The target is a nuclear transport factor 2-like protein from Comatulida: MTAANPDPSQLLAQQFTGYFYEKFQSNREQLAPLFEETSTMTFEGACFKGREQIMAKLMSLPMNMQRILSTADCQALDNTFFIVFIVGQVKSDDDHPHGFAETFLLKNVNGQISIMNSFFRLILHNV

The starting binder is a nanobody: EVQLVESGGGLVQAGGSLGLSCSASGLKSLILEMGWYRQAPGKQREFVARIFLFGQTAYADTVKGRFTISRDNAKNTVYLQMNSLKPEDTAVYYCSSRDLDDNEYWGQGTLVTVSS

Folding the sequences together gives this model.
């Protein structure tokens, strides 16, 4: 068994999630160019459409909110659209970590990546 | 056909600066990584710097603090700003890229000569 170069789709997922989560924590407003007027985010069931609504929601979240222990999968649908699926933990303030799942549909136009759709859900253990 | 074309090489005195650029054309897939390698006469090609799609960078230890890589994704162009140049920086500098289909592309190189 040979460890070859990383799978390109996995590399894309690593690059995107690294960028997105780092900026979300450190410089959240820098995420705005990733969203378009037609972008849609579903956050805990609530829908936000367009850059302004999406960024208003993201900026309303705790400033010390961070994603930790994430695993990312990526599937390229073609050279234009990519699906990234993340499972990890999120922590803010002094709360214990909560599980989350997050999905992005990414669009590539000549090397410019935008988020067309995203979904975020806390994974709550209610039995 | 994918083509990488370097420019900006030339002769410069030690302590000087030089900017390289490399434009990619004919792309069929998303470019995940662009970078610079160099080869001095009689030596193996060595890594200089690379930059990923979202701006993460890496540098060889021998150039850290002196060289800066940057990327313009809209133009599919990568740049290498070289400051505080030394005679040992003399080499042919090659642009490289890797795309989403795991294809690797190389330019033909541009000569940088640093005189003492």
């Amino acid at each position: 068994m040979t460890a070859a170069n990383p799978d390109p789709s996995q590399l894309l997922a690593q690059q995107f999630t690294g960028y997105f989560y780092e900026k979300f924590q450190s410089n959240r407003e820098q995420l705005a160019p990733l969203f378009e007027e037609t972008s849609t985010m579903t956050f805990e069931g609530a829908c936000f459409k367009g850059r302004e609504q999406i960024m208003a929601k993201l900026m309303s979240l705790p400033m010390n909110m961070q994603r930790i222990l994430s695993t990312a999968d990526c599937q390229a649908l073609d050279n234009t659209f990519f699906i990234v699926f993340i499972v990890g933990q999120v922590k803010s303030d002094d709360d214990h970590p909560h599980g989350f799942a997050e999905t992005f549909l990414l669009k590539n136009v000549n090397g410019q990546i935008s988020i067309m759709n995203s979904f975020f859900r806390l994974i709550l253990h209610n039995v | 056909e994918v083509q990488l074309v370097e420019s900006g090489g030339g002769l410069v005195q030690a302590g000087g600066s030089l900017g390289l650029s490399c434009s990619a054309s004919g792309l069929k897939s998303l470019i995940l990584e662009m970078g610079w390698y160099r080869q001095a006469p009689g030596k193996q090609r060595e890594f200089v710097a690379r930059i990923f799609l979202f701006g993460q960078t890496a540098y060889a230890d021998t150039v850290k603090g002196r060289f800066t890589i940057s990327r313009d994704n809209a133009k599919n162009t990568v740049y290498l700003q070289m400051n505080s140049l030394k005679p040992e920086d003399t080499a042919v500098y090659y642009c490289s890229s890797r795309d989403l289909d795991d294809n690797e592309y190389w330019g033909q190189g541009t000569l940088v000569t640093v005189s003492s």

The target site combines helical residues, including Pro8, Leu11, Leu12, Gln15, Phe16 and Tyr19, with strand residues such as Ala76, Phe82, Asn108 and Ile113, bordered by loops carrying Asn5, Pro6, Asn79 and Gly111. Numbering is sequential along each chain and follows no antibody scheme.

All structures and binding changes here are computed, and none has been checked by measurement. Each mutant is built on and compared with the reference, the best design so far. Replaced residues belong to the nanobody, and the residues they touch to the target.

Problem: Leu100 in CDR3 rests against Pro8 and Phe82. What does L100R do?

Solution: Predicted binding is weaker. Arginine keeps Phe82 and hydrogen-bonds to Asn79 but loses Pro8, suggesting that the polar bond does not repay the lost nonpolar packing.

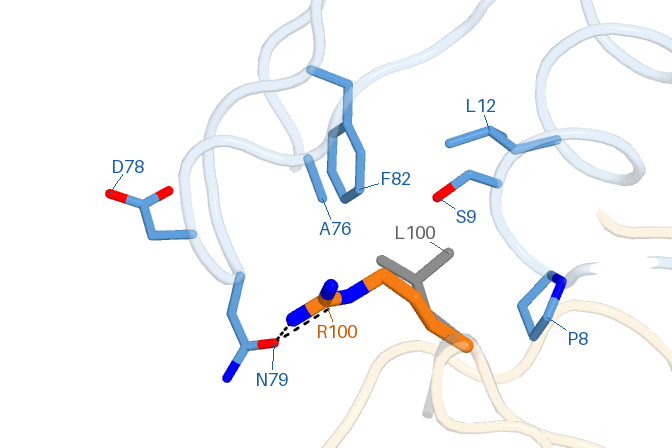
L100R near target Pro8, Asn79 and Phe82, with the old side chain gray, the new one orange and the target's residues blue. Dashes in these pictures mark polar contacts in a single prediction; some don't hold up in repeat predictions, and the text doesn't count them.

Problem: Glu33 in CDR1 has no lasting contact, while Leu53 in CDR2 touches Ile113 and hydrogen-bonds to Gln15 through its backbone. How does E33L/L53I fare?

Solution: It comes out behind in the prediction. Ile53 only grazes Leu12, Gly111 and Ile113. Nanobody Gln56 gains a bond to Gln15, but Leu32 and position 53 lose theirs. Isoleucine's branching near the backbone may be responsible, though neither replacement is isolated.

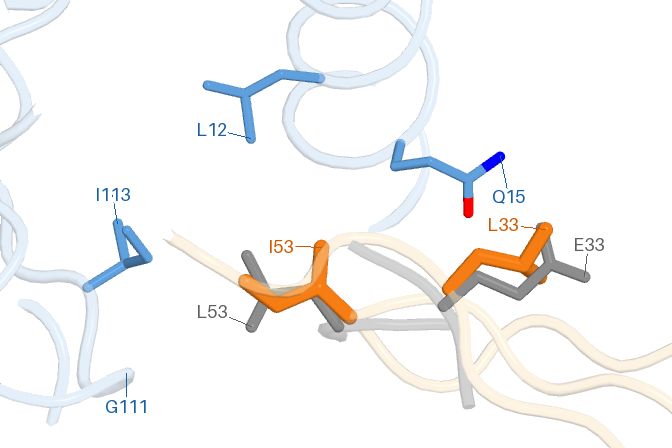
E33L/L53I with target Leu12, Gln15, Gly111 and Ile113.

Problem: Leu30 in CDR1 nestles among Leu12, Phe82, Asn108 and Ile113, and Leu100 meets Pro8 and Phe82. What follows from L30I/L100P?

Solution: Predicted binding is much weaker, and the nanobody cannot be placed reliably. Altered branching at 30, proline's backbone constraint at 100, or both could spoil the fit.

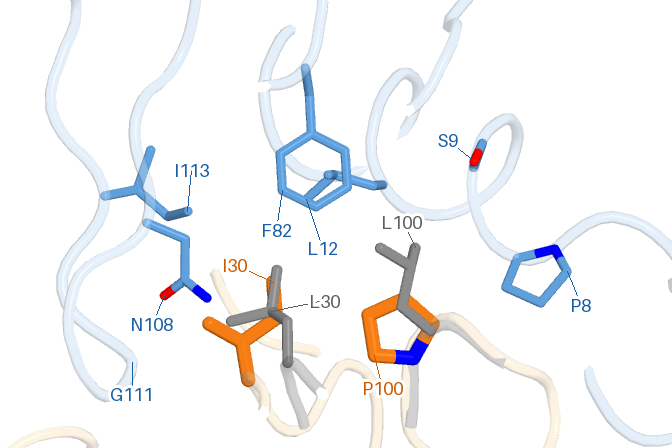
L30I/L100P with target Pro8, Leu12, Phe82 and Ile113.

Problem: Leu53 contacts Gln15 and Ile113, and Asp102 in CDR3 lies against Pro8. What about L53A/D102F?

Solution: This mutant comes out far behind in the prediction, with no dependable model of the complex. Lost packing at 53 and added bulk at 102 are both possible causes.

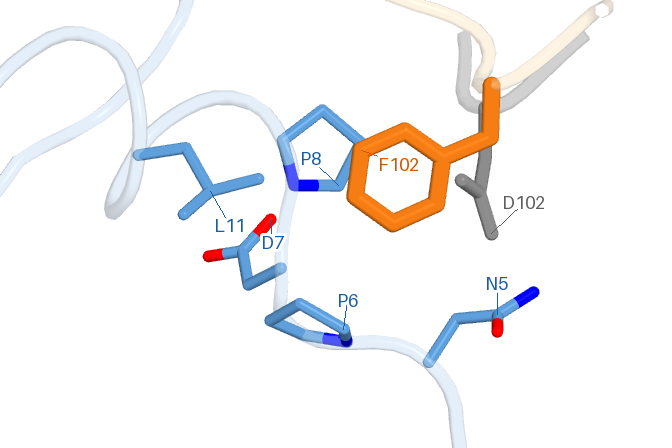
D102F with target Asn5, Pro6, Asp7 and Pro8.

Problem: Phe54 in CDR2 sits against Gln15, Phe16, Tyr19 and Ile113. What happens with F54T?

Solution: Predicted binding is far weaker, and the binding arrangement becomes uncertain. Small, polar threonine probably cannot cover this aromatic patch as a phenyl ring does.

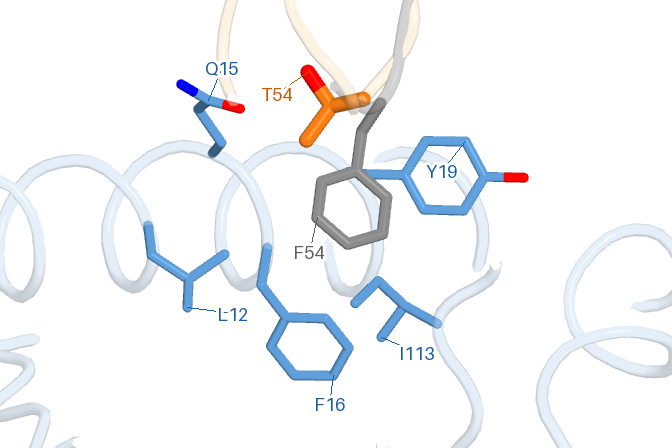
F54T laid onto the reference's pose, with target Gln15, Phe16, Tyr19 and Ile113.

Problem: Leu32 in CDR1 touches Pro8, Leu11 and Leu12, and its backbone bonds to Gln15. How does L32M compare?

Solution: It falls far behind in the prediction, leaving no trustworthy contacts to inspect. Methionine is also hydrophobic, so leucine's branched shape seems to matter against this helix.

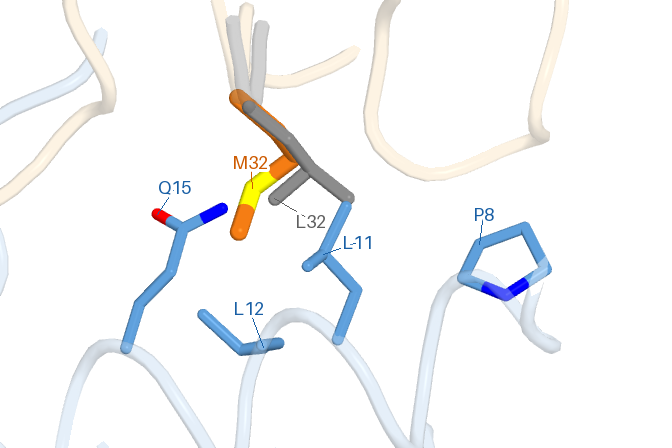
L32M laid onto the reference's pose, with target Pro8, Leu11, Leu12 and Gln15.

Problem: Ser29 in CDR1 hydrogen-bonds to Asn79, and Leu53 contacts Gln15 and Ile113. What does S29G/L53A do?

Solution: Predicted binding is weaker. Gly29 merely brushes Asn108, and both it and nanobody Lys28 lack the earlier bonds to Asn79. Ala53 keeps its Gln15 bond but loses Ile113. A looser loop or reduced packing could explain the decline.

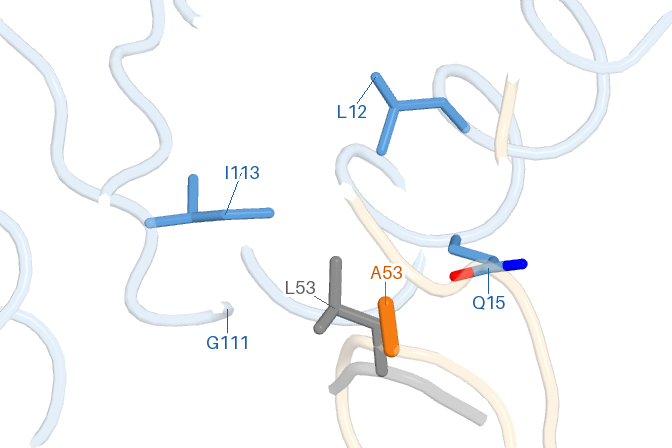
L53A with target Leu12, Gln15, Gly111 and Ile113.

Problem: Leu32 offers its side chain to Pro8, Leu11 and Leu12 and its backbone to Gln15. What is the effect of L32P?

Solution: The prediction puts it far behind, without a credible placement. Proline lacks an amide hydrogen and restricts the backbone, so it may distort the loop as well as shorten the side chain's reach.

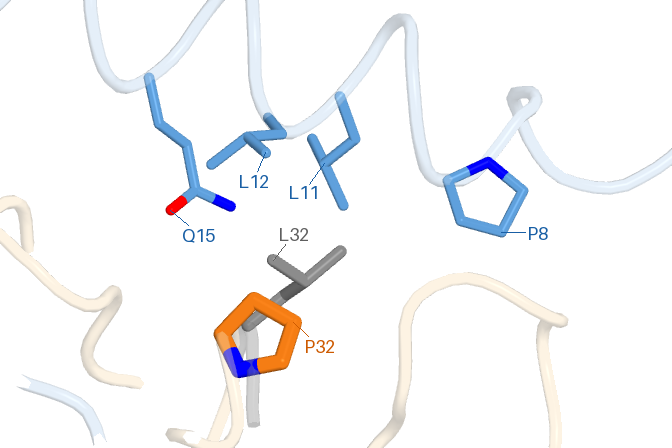
L32P laid onto the reference's pose, with target Pro8, Leu11, Leu12 and Gln15.

Problem: Leu100 bridges Pro8 and Phe82. How does L100G fare?

Solution: Predicted binding is much weaker, and no reliable complex emerges. Removing the side chain probably leaves this hydrophobic patch uncovered and makes CDR3 more flexible.

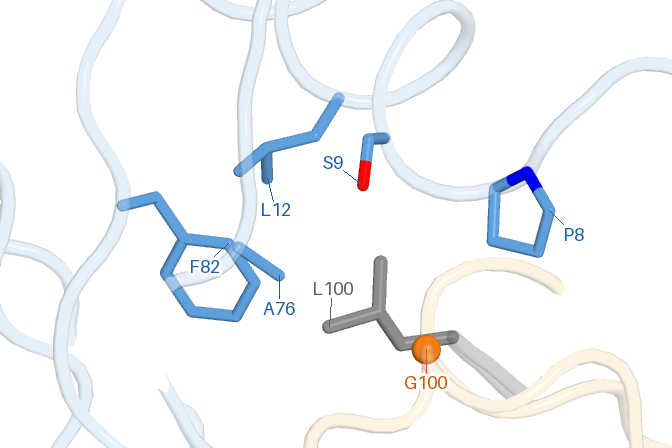
L100G with target Pro8, Leu12 and Phe82.

Problem: Lys28 in CDR1 makes a backbone hydrogen bond to Asn79. What does K28T do?

Solution: Predicted binding is essentially unchanged, and the starting design remains the reference. Threonine makes the same backbone bond, which presumably explains why the side chain matters little.

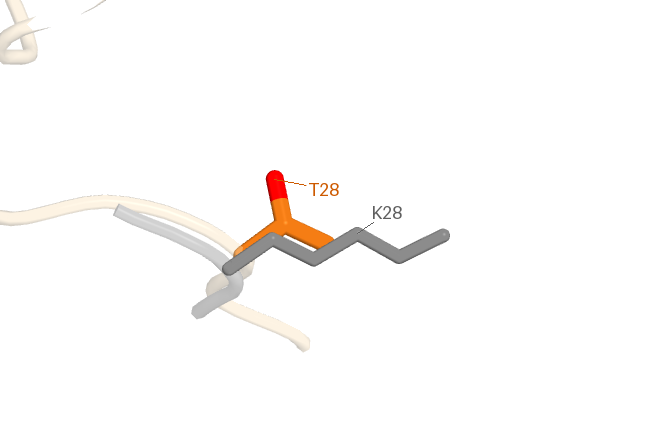
K28T, with no target residue close enough to draw.

Problem: Leu30 touches Leu12, Phe82, Asn108 and Ile113, while Phe54 meets Gln15, Phe16, Tyr19 and Ile113. What comes of L30T/F54I?

Solution: The mutant comes out far behind in the prediction, its position on the target unresolved. Added polarity at 30 and the missing ring at 54 may each contribute.

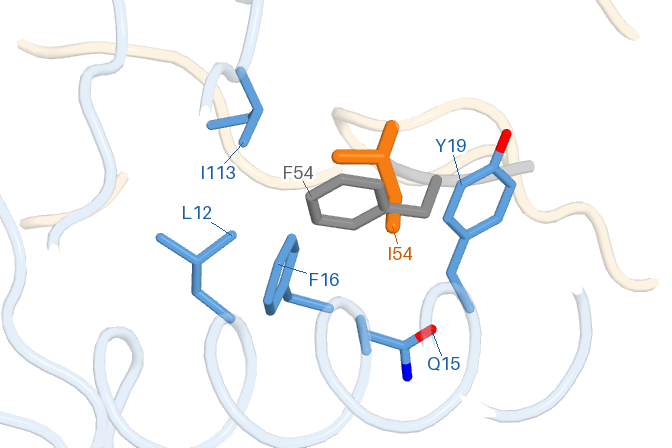
F54I with target Gln15, Phe16, Tyr19 and Ile113.

Problem: Leu100 lies on Pro8 and Phe82. How does L100F compare?

Solution: Predicted binding is stronger, and this mutant becomes the reference. Phe100 keeps both partners and adds Ser9, Leu12 and Ala76, while elsewhere nanobody Ala74 meets Gln112. The larger ring probably fills the space between helix and strands more completely.

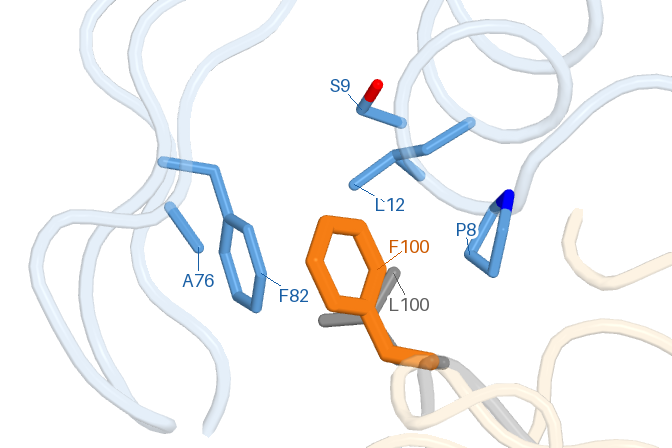
L100F with target Pro8, Ser9, Leu12, Ala76 and Phe82.

Problem: Phe100 now touches Pro8, Ser9, Leu12, Ala76 and Phe82, and Asp102 touches Pro8. What about F100A/D102N?

Solution: It comes out far behind in the prediction. Ala100 only skims Pro8, and nanobody Ala74 leaves Gln112. Asn102 still meets Pro8, so the lost ring is the likelier cause, though it is not isolated.

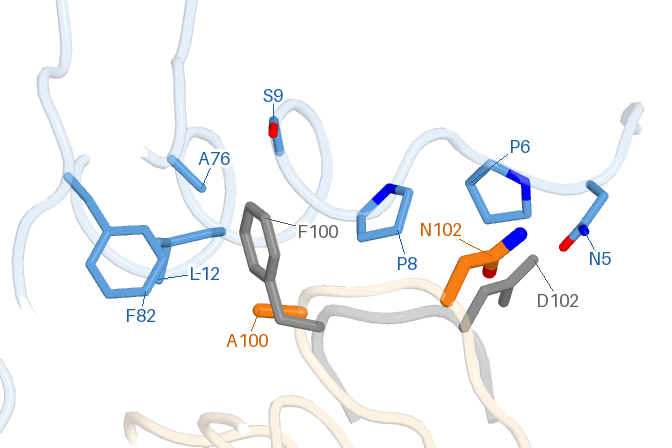
F100A/D102N with target Pro8, Leu12, Ala76 and Phe82.

Problem: Leu30 contacts Leu12, Phe82, Asn108 and Ile113. Arg98 in CDR3 rests on Asn5 and hydrogen-bonds to the backbone of Pro6. What does L30I/R98L do?

Solution: Predicted binding is weaker. Ile30 retains only Asn108, Leu98 just brushes Leu11, and nanobody Ala74 loses Gln112. Both poorer packing and the missing Pro6 bond plausibly count.

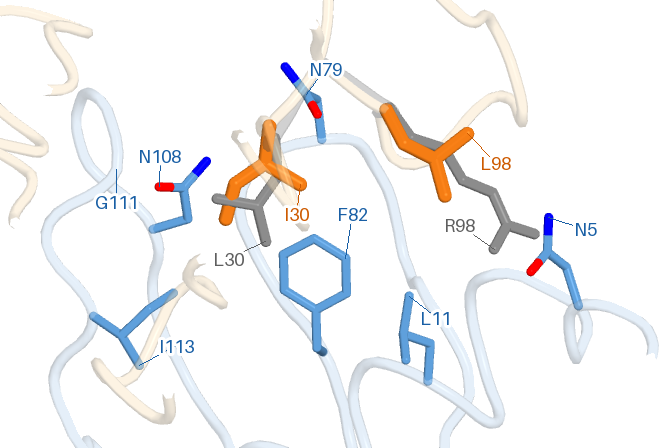
L30I/R98L with target Asn5, Leu11, Phe82 and Asn108.

Problem: Leu30 sits by Leu12, Phe82 and Asn108, Phe54 by Gln15, Phe16 and Tyr19, and both touch Ile113. How does L30V/F54Y fare?

Solution: It lands far behind in the prediction, with no convincing bound arrangement. Valine may be too short, or tyrosine's hydroxyl hard to accommodate.

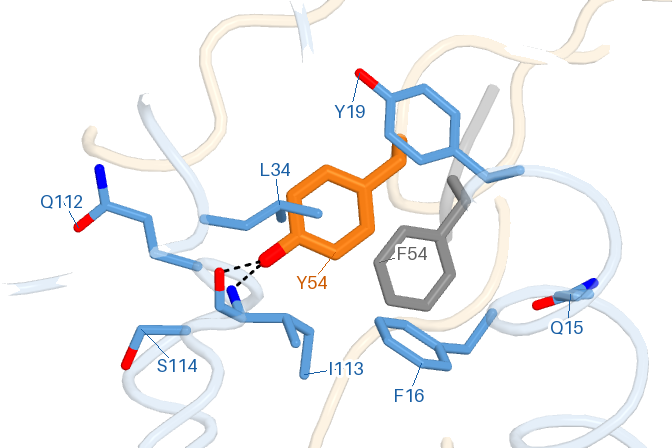
F54Y with target Gln15, Phe16, Tyr19 and Ile113.

Problem: In this reference, Glu33 grazes Asn5 and Leu11, while Arg98 touches Asn5 and bonds to Pro6. What follows from E33V/R98Y?

Solution: It comes out ahead in the prediction and becomes the reference. Tyr98 preserves arginine's contacts and adds Pro8 and Leu11. Val33 lightly touches Leu11 and Gln15, and nanobody Ala74 loses Gln112. Tyrosine's combination of packing and hydrogen bonding may explain the gain, but valine could contribute too.

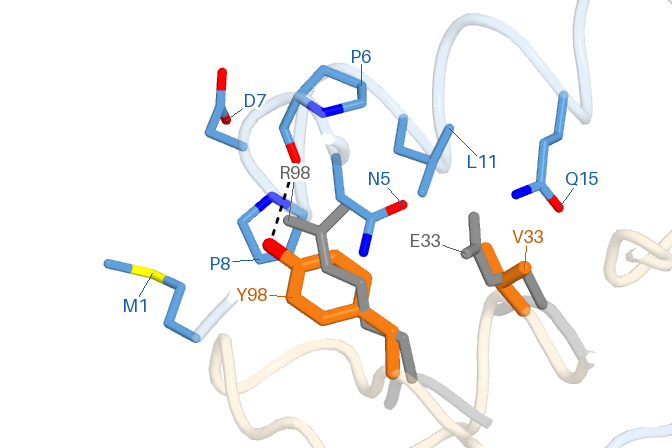
E33V/R98Y with target Asn5, Pro6, Pro8, Leu11 and Gln15.

The best design carries E33V/R98Y/L100F, and its predicted binding is far stronger than the starting nanobody's: EVQLVESGGGLVQAGGSLGLSCSASGLKSLILVMGWYRQAPGKQREFVARIFLFGQTAYADTVKGRFTISRDNAKNTVYLQMNSLKPEDTAVYYCSSYDFDDNEYWGQGTLVTVSS

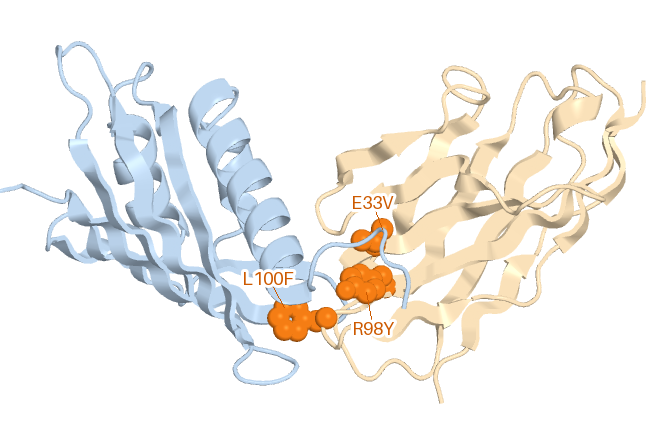
The final complex, with the target pale blue, the nanobody pale orange and the E33V/R98Y/L100F side chains as orange spheres.

The predictions favor a closely fitted hydrophobic surface on the nanobody: leucines at 30, 32 and 53, Phe54 against target Phe16 and Tyr19, and Phe100 between target Pro8 and Phe82. Single replacements support the choices at 32, 54 and 100, whereas the evidence at 30 and 53 comes from pairs. Tyr98 is favored together with Val33.

Around this core, the best model keeps hydrogen bonds to target Pro6, Gln15 and Asn79, and nanobody position 28 accepts lysine or threonine. The predictions argue against shrinking the core side chains, placing arginine at 100 or proline at 32, and assuming that similar hydrophobic residues are interchangeable.